The target is an Smr domain-containing protein from Verrucomicrobiota, with the sequence: MGQLDQRSGHSLSAATVALVRVINLELGLPTVDEARRRLLAQIQAARRDKVRLLKVIHGWGSSGQGGTLGPAIRKSLRLRLKEGTAVRIVPGERFSTDTLEGRELLRRYPSLRSDCDLNRANPGITWVELAP

The starting design is an 88-residue minibinder: MSLREILEKFFSKEEIEKLKKNPEFKQQDISLAQYRQIQSMRDLVEAKKSGKLEEAIKAYRKFSKEGNPESLKFLRKLVEKLIEKLKK

Co-folded model of the target and the binder:
């Protein structure tokens, strides 16, 4: 039986530490337009840095008056999916051990099993897997 | 409940304007530990609604001691200010 050897001449742990990047669109209380620009800039930076998985934090309003950022950001992310910049999107409501999308994300990124939003149906976040 | 909704509900307009001028509040790229601090604000508000605020405060303070104190200092202070407002 072959065993993974952490001493094979290159440290893989440093590369895997950069697997997840958090993009916070709520800090600073940006307008929707500012948040959209921030999202796109951060996606480009993540792609340059070869980051594969983003946790996008956009919030979700509990009333009609404060809740426009989340839907706008999710619309922007669906455009990234359509254009091929993103290959998969998992909304926080689907980030669960009980959904196909959630289980597949956990299979590809096992470290997410300790993420504080797992199984909490948090509508304020969206996972985005970027194309290579 | 969005961060904006929490701040507008519990903080004055003057307090929010002061936060918006603080470079640490504007930081765009944050660690998962920093995000966990922000998520704690939502958890505390929900705990107040369900009558479990004191339990949630204890859990937050135990958890908050475990991170890198310097990188989390601003967000810890913000959460503690929210706690003060929730206790009223």
């Amino acid at each position: 039986m072959g065993q993974l050897d952490q001493r094979s001449g290159h440290s893989l742990s440093a590369a895997t530490v950069a697997l997840v990047r958090v993009i916070n669109l709520e800090l600073g209380l940006p307008t929707v337009d500012e948040a959209r620009r921030r999202l796109l800039a951060q996606i480009q930076a993540a792609r340059r840095d070869k980051v594969r998985l983003l946790k996008v934090i956009h919030g979700w309003g509990s009333s009609g008056q404060g809740g426009t950022l989340g839907p706008a950001i999710r619309k922007s992310l669906r455009l990234r999916l359509k254009e091929g910049t993103a290959v998969r999107i998992v909304p926080g409501e689907r980030f669960s051990t009980d959904t196909l999308e959630g289980r597949e994300l956990l299979r590809r990124y096992p470290s997410l099993r300790s993420d504080c939003d797992l199984n909490r149906a948090n509508p304020g976040i969206t996972w985005v897997e970027l194309a290579p | 409940m969005s961060l904006r909704e929490i701040l507008e509900k519990f903080f004055s307009k003057e307090e929010i304007e002061k936060l918006k001028k603080n470079p640490e509040f504007k930081q765009q790229d944050i660690s998962l530990a920093q995000y966990r601090q922000i998520q704690s604000m939502r958890d505390l508000v929900e705990a107040k609604k369900s009558g479990k605020l004191e339990e949630a405060i204890k859990a937050y303070r135990k958890f908050s001691k475990e991170g890198n104190p310097e990188s989390l200092k601003f967000l810890r202070k913000l959460v503690e200010k929210l706690i003060e407002k929730l206790k009223k």

The site spans a strand of the target (Val20 to Asn24), the following loop (Glu26 to Pro30), a loop around Ser62, and a patch including Lys55, Ile57, Cys116, Asp117 and Asn122. All structures and binding effects described here are computed, not measured. Each variant carries substitutions in the binder and is compared with the reference, the best design so far, from which it is made.

The first variant has phenylalanine in place of Arg4, methionine in place of Gln28 and glutamine in place of Ile30. Originally, Arg4 hydrogen-bonds to the target backbone at Leu29 and Pro30, Gln28 meets target Arg38, and Ile30 covers target Val22, Asn24 and Leu27. This binder is predicted to underperform the reference by far. No reliable binding mode emerges, so the cause cannot be traced.

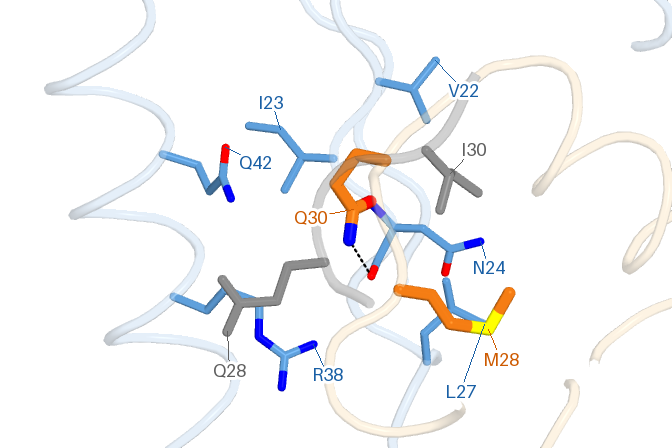
Glutamine in place of Ile30 and methionine in place of Gln28 near target Val22, Asn24 and Arg38, with old side chains gray, new ones orange and target residues blue. The close-ups each come from a single predicted structure, whose polar contacts are dashed; the text follows the consensus of the predictions, so the two can differ.

Next come glutamine in place of Leu3, which lies against target Glu26, Leu27 and Leu29, and methionine in place of Leu32, which touches target Val22. Against the reference, predicted binding is far weaker. The binder cannot be placed with confidence, possibly because a polar amide suits the target's leucines poorly.

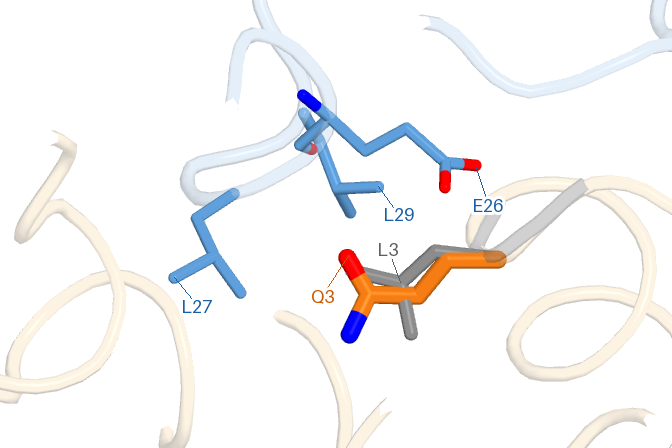
Glutamine in place of Leu3, beside target Glu26, Leu27 and Leu29.

Glutamate in place of Leu7, which rests on target Leu29, gives a far weaker predicted binder, with no dependable pose. This lone substitution suggests that a charge is poorly tolerated at that hydrophobic contact.

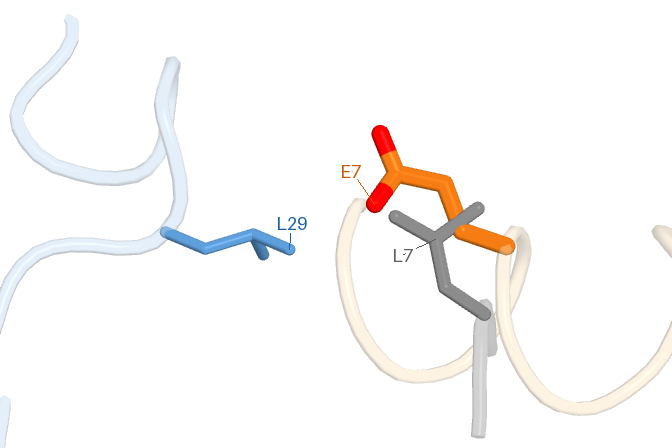
Glutamate in place of Leu7, beside target Leu29.

Valine in place of Ile30 and phenylalanine in place of Leu32 alter two residues that contact target Val22. The variant is expected to fall far short of the reference, and its placement is uncertain. Both substitutions remain hydrophobic, so shape probably matters along this strand.

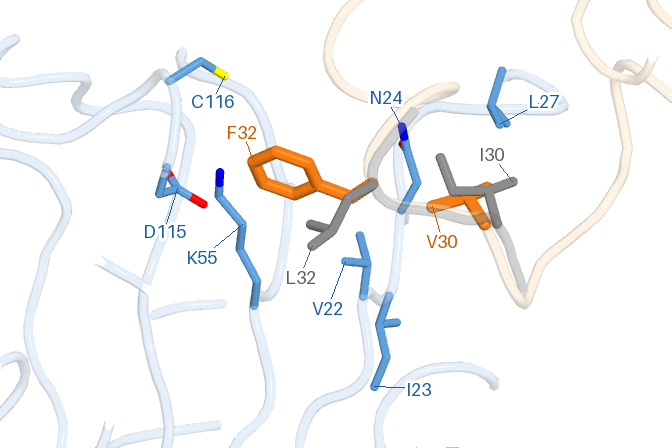
Valine in place of Ile30 and phenylalanine in place of Leu32, near target Val22, Asn24 and Lys55.

Another variant puts tyrosine in place of Arg4, the partner of the target backbone at Leu29 and Pro30, and glutamate in place of Asp43, which forms a salt bridge with target Arg120. Computed binding is far weaker than the reference's. Tyr4 lies against target Leu29 and Gln65 without the hydrogen bonds, Glu43 has no steady partner, and Leu3 leaves target Leu29. Either lost polar interaction could contribute.

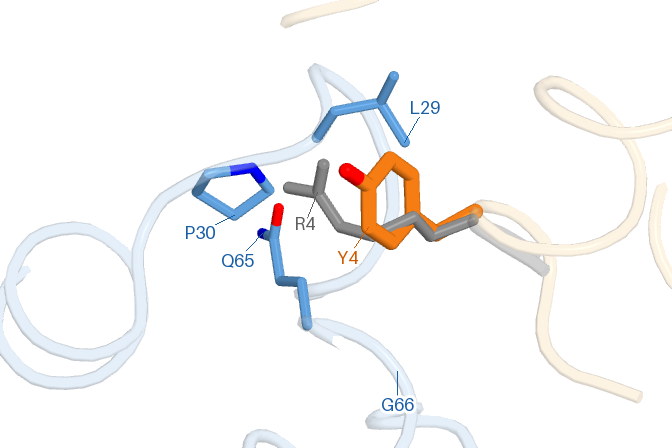
Tyrosine in place of Arg4, near target Leu29, Pro30 and Gln65.

Asparagine in place of Arg4, glutamine in place of Glu5 and aspartate in place of Phe25 change residues that respectively meet target Leu29 and Pro30, Gly61 and Ser62, and Leu27 to Leu29. The result is a much weaker predicted binder without a settled pose. A carboxylate facing the target's leucines is one plausible cause.

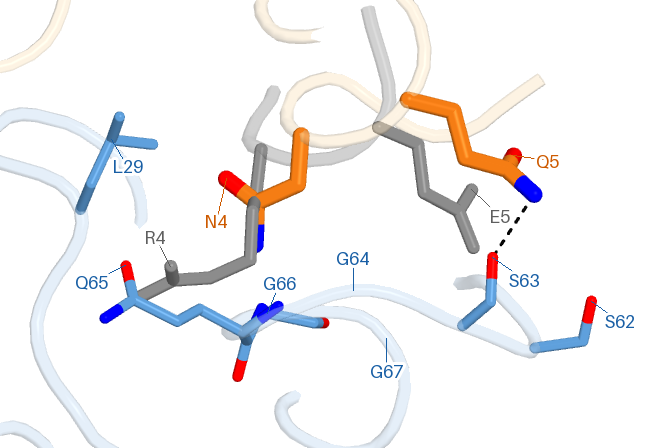
Asparagine in place of Arg4 and glutamine in place of Glu5, near target Leu29 and Ser62.

Leucine in place of Ile30 is combined with asparagine in place of Tyr35 and valine in place of Ile38. Both isoleucines touch target Leu27, while Tyr35 sits among target Lys55, Ile57, Cys116 and Ile125 and hydrogen-bonds to Asp117 and Asn122. This binder is modelled to underperform the reference. Asn35 touches target Val22 and Ile57 without those bonds, Leu30 loses target Val22, and Val38 only grazes target Asn24. The smaller side chains probably fill the site less well.

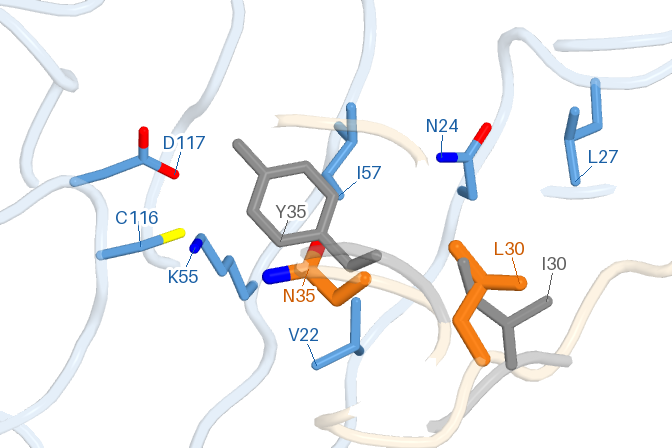
Asparagine in place of Tyr35 and leucine in place of Ile30, near target Val22, Ile57 and Asp117.

Alanine in place of both Arg4 and Phe25 shortens two side chains that meet the target loop around Leu29. Relative to the reference, predicted binding is far weaker. Ala4 hardly reaches the loop, Ala25 keeps only the backbone hydrogen bond with target Gly28, and Ile30 loses target Leu27. That backbone bond apparently cannot make up for the missing side chains.

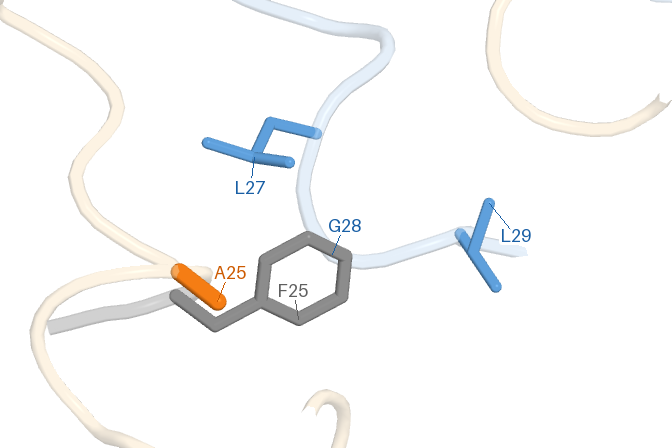
Alanine in place of Phe25, beside target Leu27, Gly28 and Leu29.

Glutamate in place of Lys9, which has no steady target contact, accompanies leucine in place of Ile38, which touches target Leu27. This is a stronger predicted binder, and both substitutions enter the reference. Leu38 still meets target Leu27 and Glu9 remains free, so the contacts do not explain the gain.

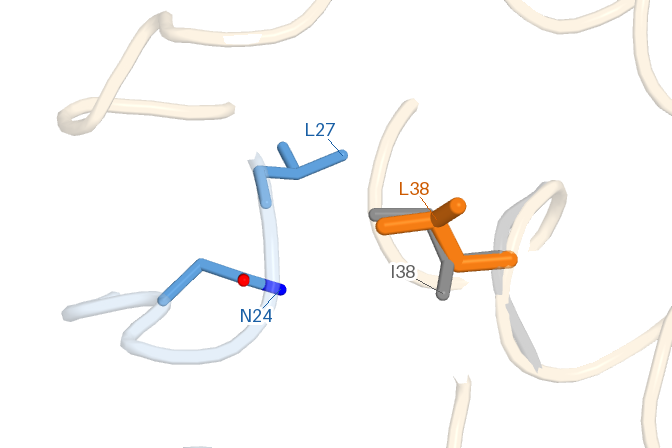
Leucine in place of Ile38, near target Asn24 and Leu27.

Arginine in place of Glu5 and tyrosine in place of Gln39 replace residues that hydrogen-bond to target Ser62 and Asn122, respectively. The variant is predicted to trail the new reference by a wide margin. Arg5 merely brushes target Ser63, Tyr39 bonds to target Arg120, and the bonds from Asp29 to target Gln42 and from Arg42 to target Asn122 disappear. These losses seem to outweigh new contacts with target Arg21 and Asn24.

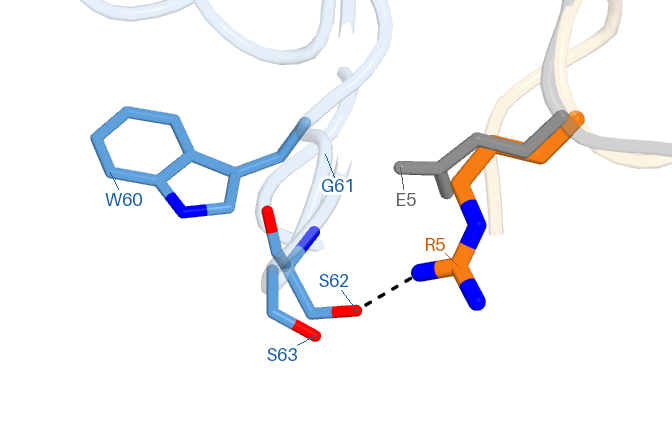
Arginine in place of Glu5, near target Gly61, Ser62 and Ser63.

Lysine in place of Gln39 changes that partner of target Asn122 alone. Against the reference, computed binding is stronger, and the lysine is carried forward. Lys39 lies along target Cys116 and Asp117. Its positive charge probably complements the aspartate enough to offset the like charge of target Arg120 nearby.

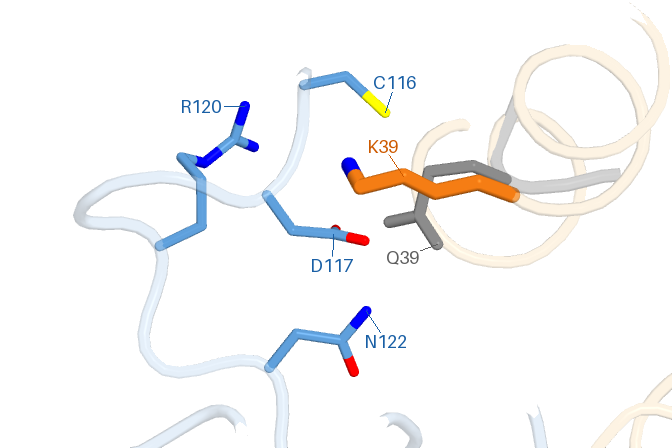
Lysine in place of Gln39, near target Cys116, Asp117, Arg120 and Asn122.

Arginine in place of Glu46, a residue without a steady target contact, yields a weaker predicted binder than the reference. Arg46 also has no partner, while Gln28 and Ile30 gain backbone hydrogen bonds with target Asn24 and Val22. The contacts leave the decline unexplained.

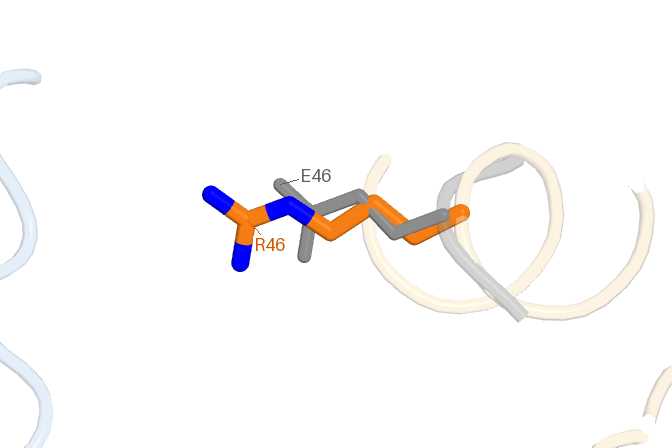
Arginine in place of Glu46, with no target residue close enough to draw.

The next variant has glutamine in place of Leu3, asparagine in place of Glu5 and lysine in place of Arg42. The original residues respectively engage the target's Glu26 loop, its Gly61 and Ser62, and its Asn122. This binder is expected to underperform the reference greatly and has no trustworthy pose. Both variants containing Gln3 fare similarly, though neither isolates it.

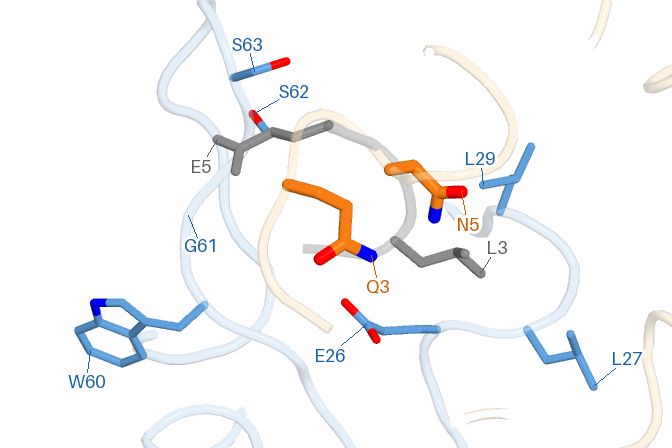
Asparagine in place of Glu5 and glutamine in place of Leu3, near target Glu26, Leu29 and Ser62.

Arginine in place of Lys20, which touches target Leu29, joins methionine in place of Ile30 and valine in place of Leu32, both neighbours of target Val22. Predicted binding is far weaker than for the reference. Arg20 bonds to the target backbone at Gly28 and Leu29 and Met30 adds target Leu27, but Val32 scarcely reaches target Val22. Ser2 also loses a backbone bond with target Trp60, and Tyr35 loses target Ile125, suggesting a poorer overall fit.

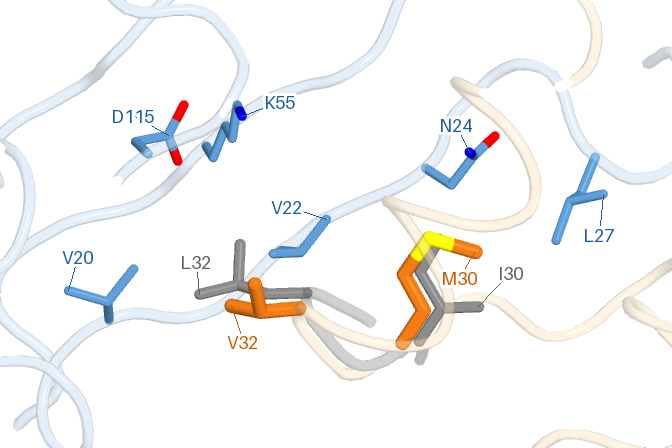
Methionine in place of Ile30 and valine in place of Leu32, near target Val22, Asn24 and Leu27.

Isoleucine in place of Phe25, glutamate in place of Leu32 and glutamine in place of Lys39 affect contacts with the target's Leu27 loop, Val22, and Cys116 and Asp117, respectively. The modelled binder is far weaker than the reference, with an unresolved pose. Reversing the favorable lysine substitution probably contributes, as may losing the aromatic ring.

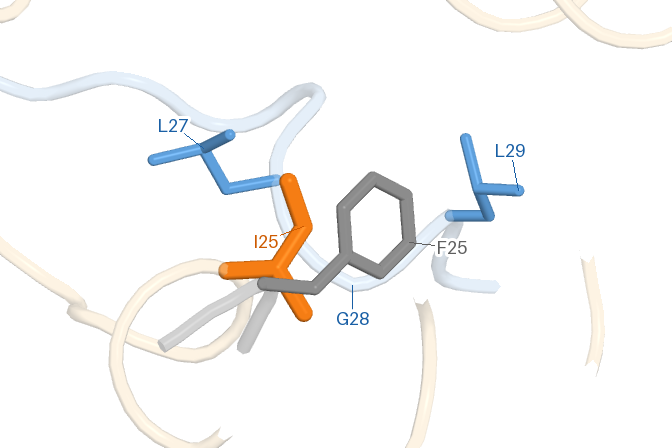
Isoleucine in place of Phe25, beside target Leu27, Gly28 and Leu29.

Arginine in place of Glu46 returns with proline in place of Glu70; neither glutamate steadily contacts the target. The variant is predicted to fall far below the reference. The new residues also lack partners, but the binder shifts: Glu5 loses a hydrogen bond to target Ser62, and Tyr35 loses target Asn122 and Ile125. Proline may disturb the binder's fifth helix and so affect the interface indirectly.

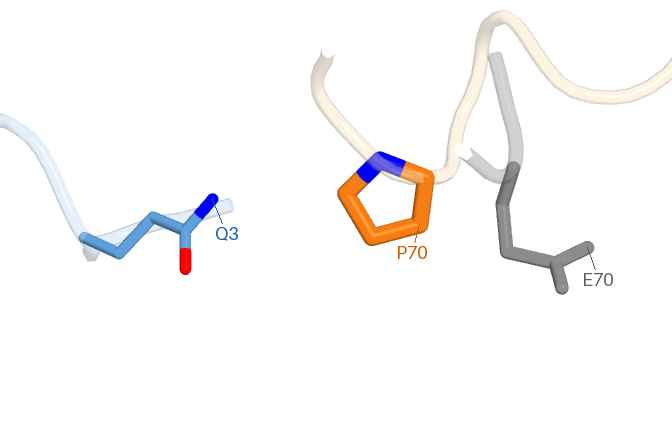
Proline in place of Glu70, with target Gln3.

Valine in place of Asp29, which hydrogen-bonds to target Gln42, is paired with glycine in place of Ala56, which has no steady contact. Against the reference, predicted binding is about equivalent, and neither is kept. Val29 rests on target Arg21, and Gln28 and Ile30 pair with the target backbone at Asn24 and Val22. These gains may be balanced by the lost bond or by glycine loosening the binder's fourth helix.

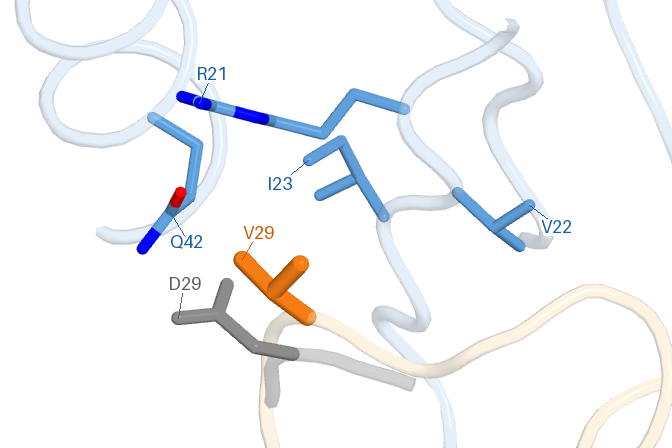
Valine in place of Asp29, near target Arg21, Val22 and Gln42.

Tyrosine in place of Lys26 and leucine in place of Gln27, which graze target Gly28 and Leu27, accompany glutamine in place of Lys39, which meets target Cys116 and Asp117. This is a weaker predicted binder than the reference. Tyr26 settles on target Gly28, but the new leucine and glutamine make only glancing contacts, and Lys20, Asp29 and Tyr35 each lose an interaction. The result is consistent with a preference for lysine at position 39.

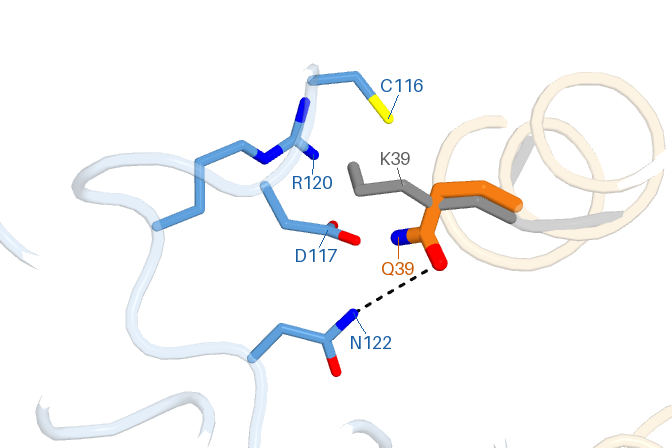
Glutamine in place of Lys39, near target Cys116, Asp117, Arg120 and Asn122.

Valine in place of Asp29, glutamine in place of Leu32 and arginine in place of Glu46 are made together. In the reference, Asp29 bonds to target Gln42, Leu32 touches target Val22 and Glu46 has no steady partner. This binder is predicted to outperform the reference, and all three substitutions are kept. Val29 meets target Arg21, Gln32 retains target Val22, Arg46 stays free and Tyr35 loses target Ile125. The backbone bonds to target Val22 and Asn24 reappear, but they also occur in variants that do not improve. Gln32 is the only substitution not seen earlier, yet its effect cannot be separated from the combination.

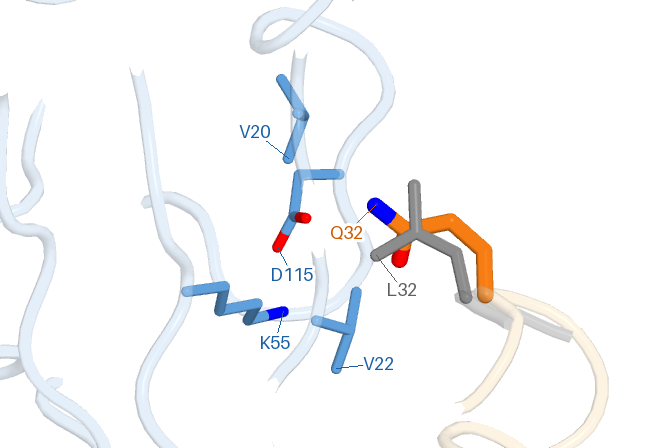
Glutamine in place of Leu32, near target Val20, Val22, Lys55 and Asp115.

This variant is the best overall, differing from the start by Glu9, Val29, Gln32, Leu38, Lys39 and Arg46. Its interface is modelled with confidence, and its predicted binding is far stronger than that of the starting design. Its sequence is: MSLREILEEFFSKEEIEKLKKNPEFKQQVISQAQYRQLKSMRDLVRAKKSGKLEEAIKAYRKFSKEGNPESLKFLRKLVEKLIEKLKK

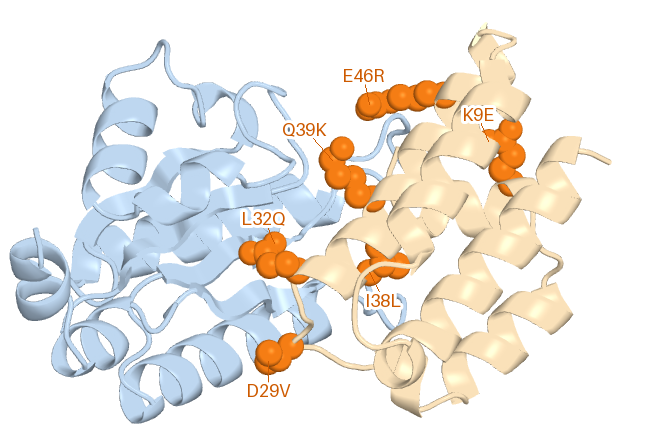
The final complex, with the target pale blue, the binder pale orange and the side chains that differ from the start as orange spheres.

The predictions favor a binder that covers target Leu27 and Leu29 with hydrophobic side chains, here Leu3, Leu7, Phe25 and Leu38. Beside them, Arg4 hydrogen-bonds to the backbone of target Leu29, and Glu5 to target Ser62. Along the target strand, the favored combination is Gln28, Val29, Ile30 and Gln32, which joins backbone pairing to side-chain packing. The patch around target Asp117 suits an aromatic ring with a hydroxyl at binder position 35 and a long, positive side chain at 39.

Among these preferences, only Leu7 and Lys39 rest on single substitutions; the others are inferred from combinations and contacts. The predictions argue against a negative charge at position 7 and, less directly, against polar residues at 3, losing the ring at 25 or 35, replacing Arg4, Glu5 or Ile30, and introducing a helical proline, even away from the interface.